Side-chain swaps in a nanobody against a DUF1844 protein

The site on this DUF1844 domain-containing protein posed a problem of mixed chemistry: a helical face carrying aromatic and methionine side chains, beside a loop where greasy and charged residues alternate. A nanobody had to cover the nonpolar surface without stranding the polar groups. All structures and changes in binding described here were predicted, not measured.

Target sequence: MEKVNELFKSLVYSFHFQTMMNLGKIKNPVSDKIEKDLNAAEMSIDILEMLKTKTAGNLDESEVRFLDAVLTEVRMNYASEKSKPEEITDSGKEEEKNT

Starting nanobody: QVQLVESGGGLVQAGASLRLSCAASGSDSDFLVLSMGWYRQAPGKQRELVAAILVYPNEINYADSVKGRFTISRDRAKNMVYLQMNSLKPEDTAVYYCNFIYFYNDILRESWGQGTQVTVSS

The predicted pose of the binder on its target:
């Protein structure tokens, strides 16, 4: 029981973290850089949306609120970042952010 | 608040091995680890990444200077991270810090250990 709930929270938080890293809001600990990849961020959000759909009717009330809060935050941050002008990053990766 | 404590540092000869450990302590509440890593800082140099684990999608990266010699691993049940350091070189001399990125009470947090000295003599 608790193990299953812990795994669900872990999965949701992992995609939340992935989204925020790919939006350039949090340093990627593996690359040790702040990087943007809006396509990867969108994919992580799509996975969270899929989780909401596939778990409908099978979550307790606190899990529903948790997932909804995460989705609200990632959608808002994605929209904000997508609306910004292109940036040049000083991340040590040579990326053109012209896409 | 999660407190990180490194152990396993010391003085060794070139070619030797050491195993660093990092344990989370001082918290009895739920925290969910998202990333664990080891960094090092030699005198007069910037802190640099040595190895890191991103828990999902279970990605591991190493600095080029340590690939093939160092191995990062974790004990998920104990929230511990390890760094096995083989074939040590004088250039590996540094203070080694562990780093966790985690959720605690729905807040994303980052913690650093106090560091453990590794000294490799020629």
């Amino acid at each position: 029981m608790e193990k299953v709930n812990e795994l669900f929270k872990s999965l949701v938080y992992s995609f939340h973290f992935q989204t925020m890293m790919n939006l350039g809001k949090i340093k990627n600990p593996v690359s040790d850089k702040i990087e943007k990849d809006l396509n990867a961020a969108e994919m992580s959000i799509d996975i969270l949306e899929m989780l909401k759909t596939k778990t409908a009717g099978n979550l307790d009330e606190s899990e529903v609120r948790f997932l909804d809060a995460v989705l609200t935050e990632v959608r808002m941050n994605y929209a904000s970042e997508k609306s910004k002008p292109e940036e040049i990053t000083d991340s040590g990766k040579e990326e053109e952010k012209n896409t | 608040q999660v407190q990180l404590v490194e152990s396993g540092g010391g003085l060794v000869q070139a070619g030797a091995s050491l195993r660093l450990s990092c344990a989370a302590s001082g918290s009895d509440s739920d925290f969910l680890v998202l990333s664990m890593g080891w960094y090092r800082q030699a005198p007069g140099k910037q802190r640099e990444l040595v190895a890191a684990i991103l828990v999902y999608p279970n990605e591991i990266n190493y600095a080029d200077s340590v690939k093939g010699r160092f191995t990062i691993s974790r004990d998920r049940a104990k929230n511990m991270v390890y760094l096995q350091m083989n074939s040590l070189k004088p250039e590996d001399t540094a203070v080694y810090y562990c780093n966790f990125i985690y959720f605690y009470n729905d807040i994303l947090r980052e913690s650093w250990g106090q560091g453990t000295q590794v000294t490799v003599s020629s």

Numbering is sequential along each chain, not by an antibody scheme. Swapped residues belong to the binder, and the residues they touch to the target. Each trial was made on, and compared with, the parent sequence, the best design up to then.

Trial 1. Leu34→Ile in CDR1 came with Pro57→Asp in CDR2. The leucine had rested on Tyr13 and Phe17, while the proline only grazed Gln18. The pair seemed to hurt predicted binding. The complex could not be modelled reliably, so neither the new branching nor the loss of proline's rigidity could be singled out.

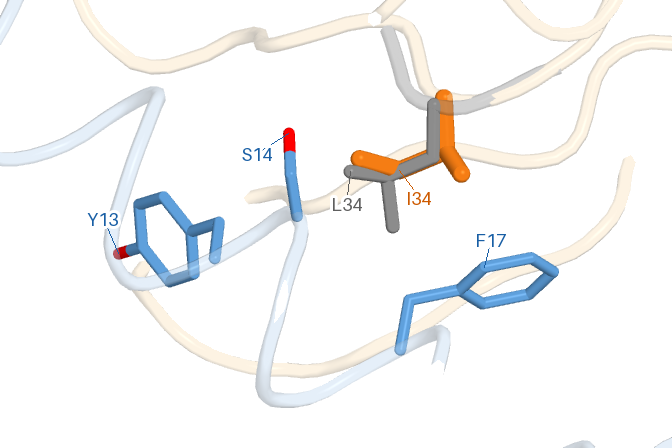
Leu34→Ile beside Tyr13, Ser14 and Phe17, with the old side chain gray, the new one orange and target residues blue. Here and below, any dashes link polar atoms that lie close in one sampled model; the discussion ignores those that don't recur across predictions.

Trial 2. Tyr56→Thr and Pro57→Gln in CDR2 joined Phe103→Ser in CDR3. Tyr56 had lain against Ser14 and Phe15, with a backbone hydrogen bond to Gln18; Pro57 skimmed Gln18, and Phe103 met Tyr13 and His16. The predictions suggested a far less potent binder. No dependable placement emerged, plausibly because removing both rings stripped away too much buried surface.

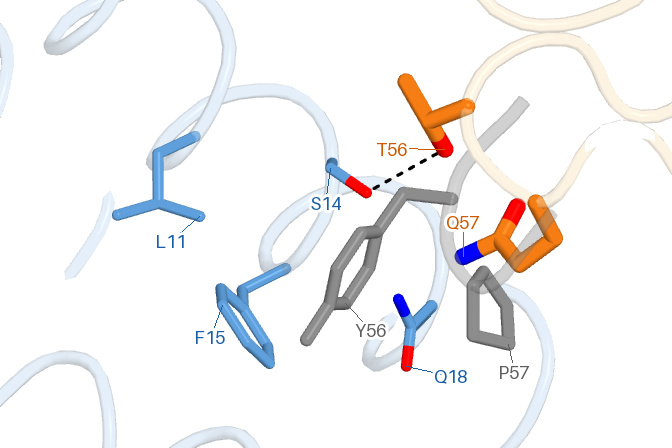
Tyr56→Thr and Pro57→Gln near Leu11, Ser14, Phe15 and Gln18.

Trial 3. Leu32→Phe and Leu34→Gln replaced CDR1 leucines that had touched Ser10 and Tyr13, and Tyr13 and Phe17, respectively. Predicted affinity rose sharply, and both were carried forward. Phe32 additionally reached Glu6 and Lys9, while Gln34 kept its predecessor's partners. Broader coverage of the helix was a likely reason, though neither swap was tested alone.

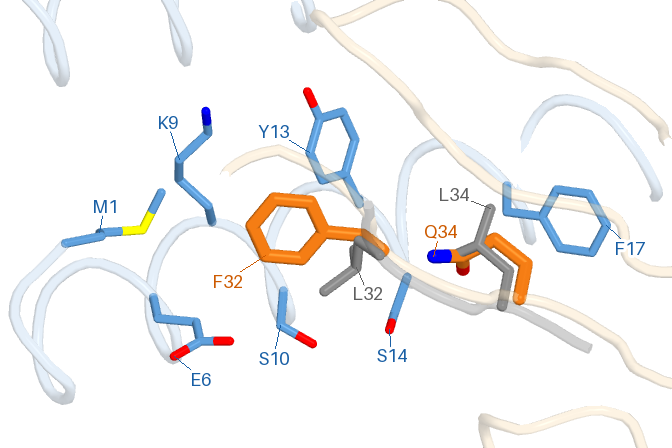
Leu32→Phe and Leu34→Gln with Glu6, Lys9, Ser10, Tyr13 and Phe17.

Trial 4. Ser35→Ile enlarged a CDR1 residue that had sat against Pro29. The swap appeared to harm modelled binding. Isoleucine kept Pro29 and added Phe17, and contacts formed elsewhere too, so the contacts did not explain the loss.

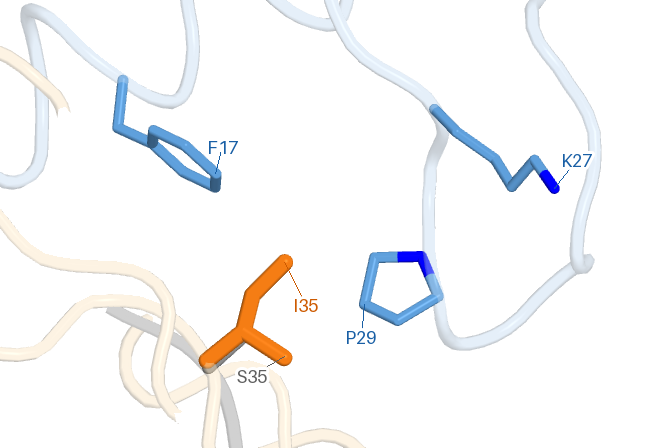
Ser35→Ile near Phe17, Lys27 and Pro29.

Trial 5. Phe32→Ala, Tyr56→Phe and Ile101→Leu spanned the CDRs. Phe32 had covered Glu6, Lys9, Ser10 and Tyr13; Tyr56 had met Ser14, Phe15 and Gln18, and Ile101 had touched Phe17. Together they were predicted to make the binder less potent. Ala32 retained only Tyr13, Phe56 stayed on Ser14 and Phe15, and Leu101 added Pro29. The uncovered stretch of helix was the likeliest cost.

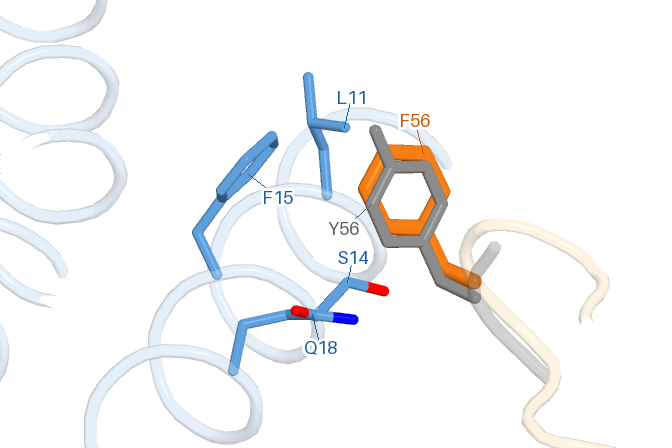
Tyr56→Phe beside Leu11, Ser14, Phe15 and Gln18.

Trial 6. Leu108→Ser altered a CDR3 residue lying against Phe17 and Ile26. Computed affinity fell steeply. Serine merely brushed Ile26, and was presumably too short and polar to fill the greasy space between helix and loop.

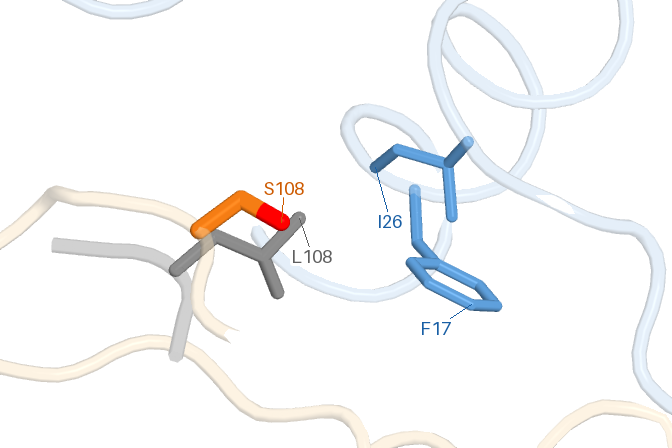
Leu108→Ser with Phe17 and Ile26.

Trial 7. Leu54→Thr in CDR2 accompanied Ile101→Thr. Leu54 had touched Phe17, Met21 and Pro29, and Ile101 had leaned on Phe17. The pair seemed to hurt predicted binding badly. Thr54 reached only Val30, while Thr101 stayed on Phe17. Both probably left the hydrophobic patch less well covered.

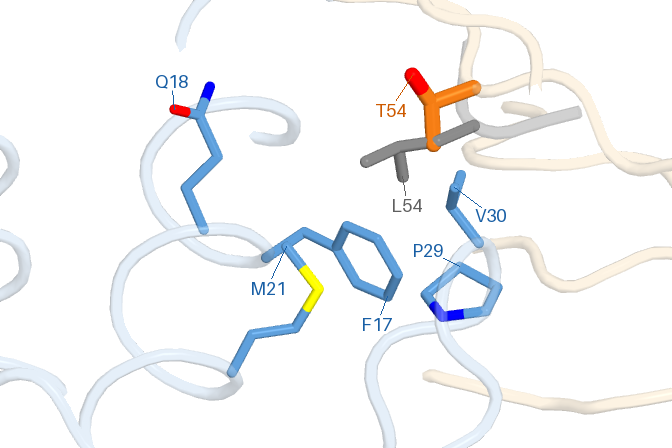
Leu54→Thr near Phe17, Met21, Pro29 and Val30.

Trial 8. Leu54→Phe, Glu59→Arg and Asp106→Thr came together. Leu54 had met Phe17, Met21 and Pro29, and Glu59 had touched Val30; Asp106, in CDR3, had formed a salt bridge with Lys9 and hydrogen bonds to Tyr13. The modelled binder came out much less potent. Phe54 added Val30, but Arg59 scarcely reached it, Thr106 lost the aspartate's polar bonds, and binder Tyr56 lost its backbone bond to Gln18. Those losses may have outweighed the extra packing.

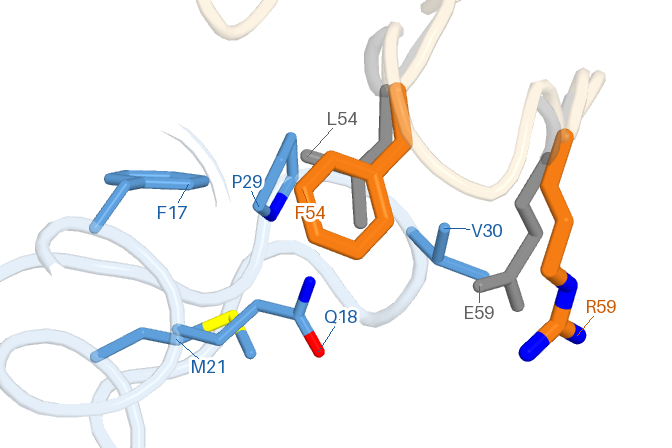
Leu54→Phe and Glu59→Arg near Phe17, Met21, Pro29 and Val30.

Trial 9. Tyr56→Phe was combined with Tyr102→Phe and Phe103→His in CDR3. Tyr56 had touched Ser14, Phe15 and Gln18, Tyr102 had no steady partner, and Phe103 had rested on Tyr13 and His16. Predicted affinity rose, and all were retained. Phe56 kept Ser14, Phe15 and the backbone bond to Gln18, and Phe102 remained unengaged. His103 stayed on Tyr13 and hydrogen-bonded to His16, a plausible but unisolated source of the gain.

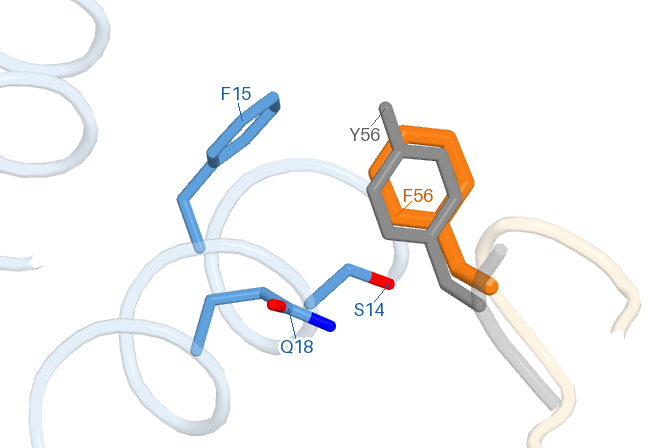
Tyr56→Phe with Ser14, Phe15 and Gln18.

Trial 10. Glu59→Asp shortened a side chain touching Val30, and Asp106→Arg reversed the charge of one hydrogen-bonded to Tyr13. The pair seemed to do little to predicted binding, and the parent sequence stood. Asp59 had no lasting contact, while Arg106 settled against Phe66, perhaps offsetting the lost bond.

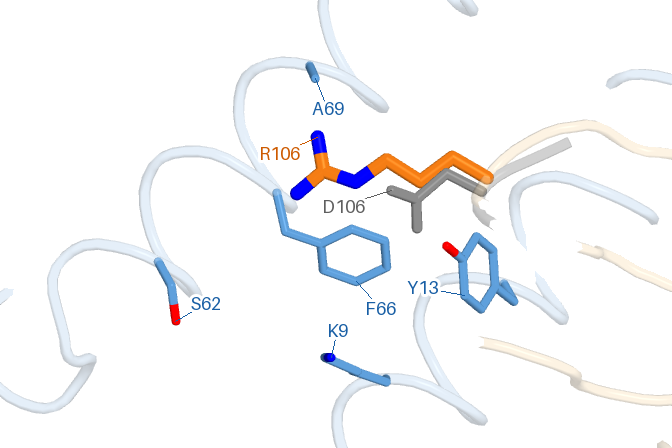
Asp106→Arg near Lys9, Tyr13 and Phe66.

Trial 11. Leu54→Phe was made alone, where leucine now touched Phe17 and Val30. The binder was predicted to become more potent, and the swap was kept. The ring also reached Met21 and Pro29, apparently filling the space between helix and loop better. Binder Arg47, in the framework, gained a salt bridge to target Asp32, although some hydrogen bonds elsewhere disappeared. The setback in trial 8 therefore probably involved the accompanying swaps.

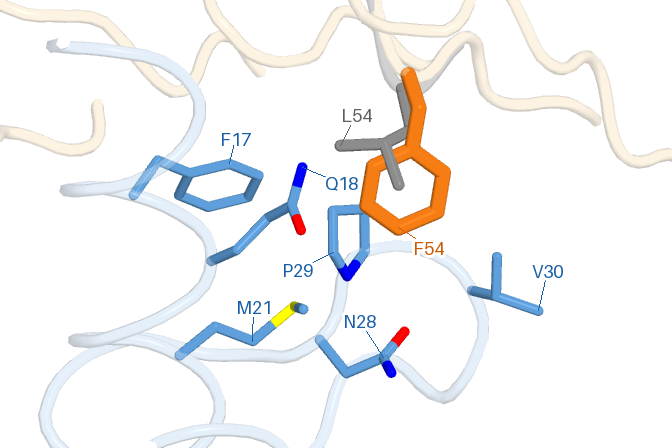
Leu54→Phe among Phe17, Met21, Pro29 and Val30.

Trial 12. Ile101→Asp replaced a side chain nestled against Phe17, Ile26 and Lys27. Modelled affinity dropped greatly. Aspartate kept only Phe17 and made no salt bridge with Lys27. Shielding a carboxylate from water among nonpolar groups was probably expensive.

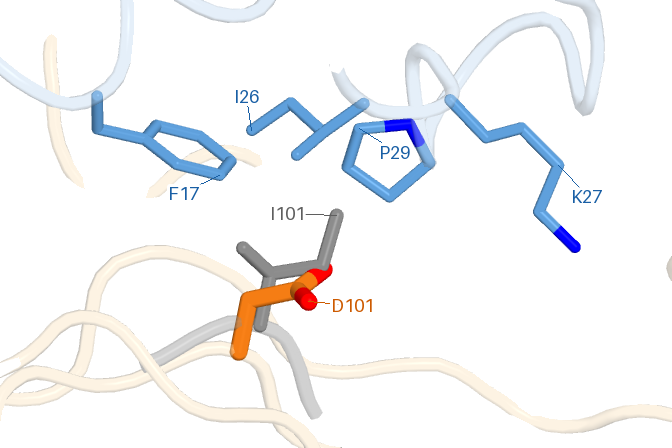
Ile101→Asp with Phe17, Ile26, Lys27 and Pro29.

Trial 13. Glu110→Trp changed a CDR3 residue that had lain along Lys27 and formed a salt bridge with it. The swap appeared to hurt computed binding. Tryptophan touched Ile26 instead. Lys27 also lost its hydrogen bond from binder Asn99 and lay near the like charge of binder Arg47, suggesting that the lysine needed its acidic partner.

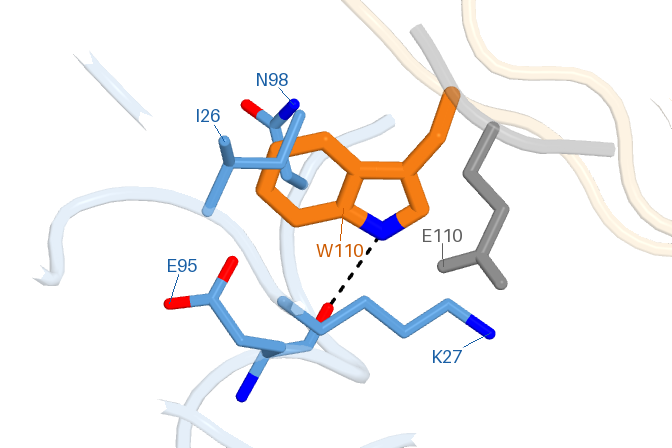
Glu110→Trp near Ile26 and Lys27.

Trial 14. Asn99→Gly and Leu108→Asp both fell in CDR3. Asn99 had hydrogen-bonded to Lys27, and Leu108 had sat among His16, Phe17, Met20 and Ile26. The predictions pointed to a far weaker binder. No trustworthy arrangement was found. A charge in the leucine's greasy niche was a likely cause, though glycine may also have loosened the loop.

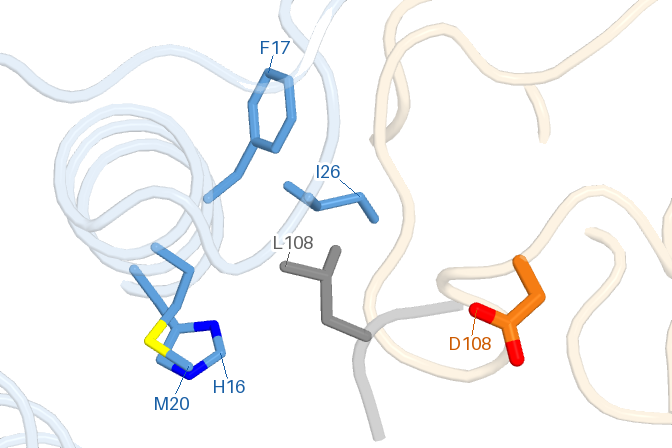
Leu108→Asp, laid onto the parent sequence's pose, with His16, Phe17, Met20 and Ile26.

Trial 15. Phe32→Met exchanged the ring covering Glu6, Lys9, Ser10 and Tyr13 for a flexible chain. Predicted affinity stayed about where it was, and phenylalanine remained. Methionine kept all but Glu6, suggesting that nonpolar reach mattered more here than aromaticity.

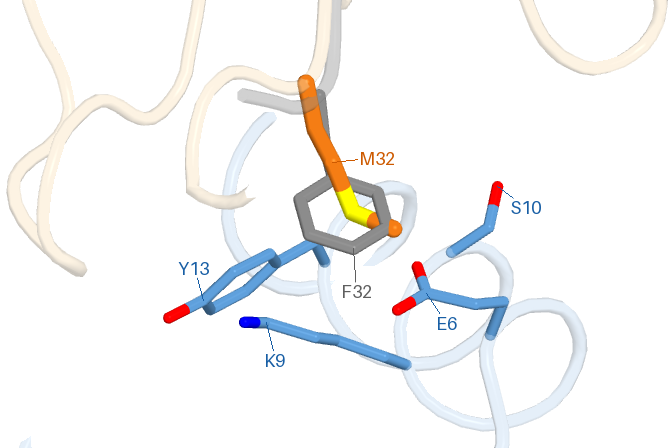
Phe32→Met beside Glu6, Lys9, Ser10 and Tyr13.

Trial 16. His103→Tyr enlarged a ring that had touched Tyr13 and hydrogen-bonded to His16. The swap seemed to damage predicted binding severely. Tyrosine kept those interactions and added Phe17, including a bond to its backbone, so local contacts did not explain the result. Framework contacts with the target loop rearranged, and binder Arg47 lost its bridge to Asp32, hinting that the larger ring shifted the nanobody.

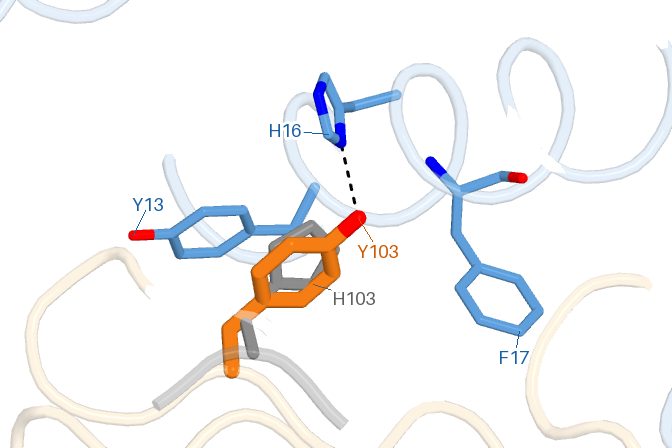
His103→Tyr with Tyr13, His16 and Phe17.

Trial 17. Phe54→Tyr came with Leu108→Asn. Phe54 had covered Phe17, Met21, Pro29 and Val30, and Leu108 had met His16, Phe17, Met20 and Ile26. The modelled binder was much less potent. Its position on the target was too uncertain to interpret, but both swaps put polar groups into largely nonpolar surroundings.

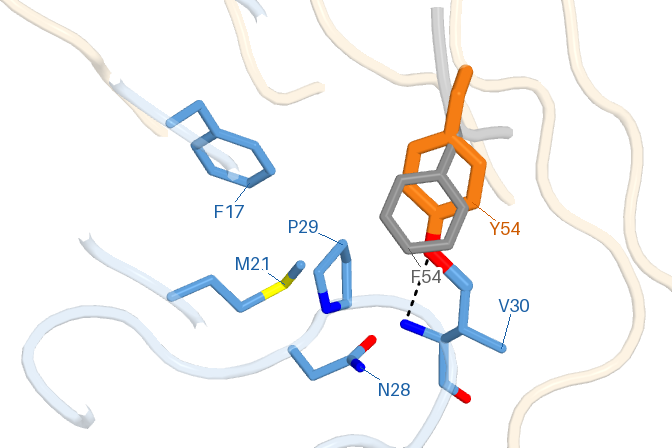
Phe54→Tyr near Phe17, Met21, Pro29 and Val30.

The best design was that of trial 11, carrying Leu32→Phe, Leu34→Gln, Leu54→Phe, Tyr56→Phe, Tyr102→Phe and Phe103→His. It was predicted to bind far better than the starting nanobody, with a confidently modelled interface.

Final nanobody: QVQLVESGGGLVQAGASLRLSCAASGSDSDFFVQSMGWYRQAPGKQRELVAAIFVFPNEINYADSVKGRFTISRDRAKNMVYLQMNSLKPEDTAVYYCNFIFHYNDILRESWGQGTQVTVSS

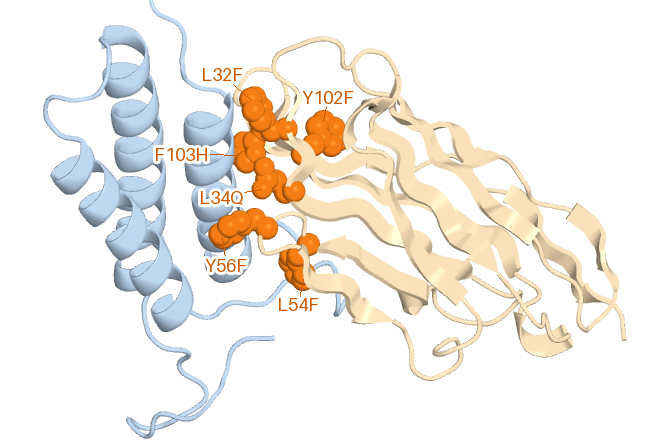
The whole final complex, with the target pale blue, the binder pale orange and side chains that differ from the start as orange spheres.

The predictions favored a hydrophobic core around target Phe17, built from binder Phe54, Ile101 and Leu108 and extending to target Met20, Met21, Ile26, Pro29 and Val30. Along the helix they favored phenylalanine or methionine at binder position 32, a ring at 56 against target Ser14 and Phe15, and histidine at 103 to pair with target His16. At the rim they favored binder Glu110 opposite target Lys27, while binder positions 59 and 106 showed some tolerance. They argued against polar or charged side chains at binder positions 54, 101 and 108, and against isoleucine at 35, tyrosine at 103 and tryptophan at 110, even where these made new contacts.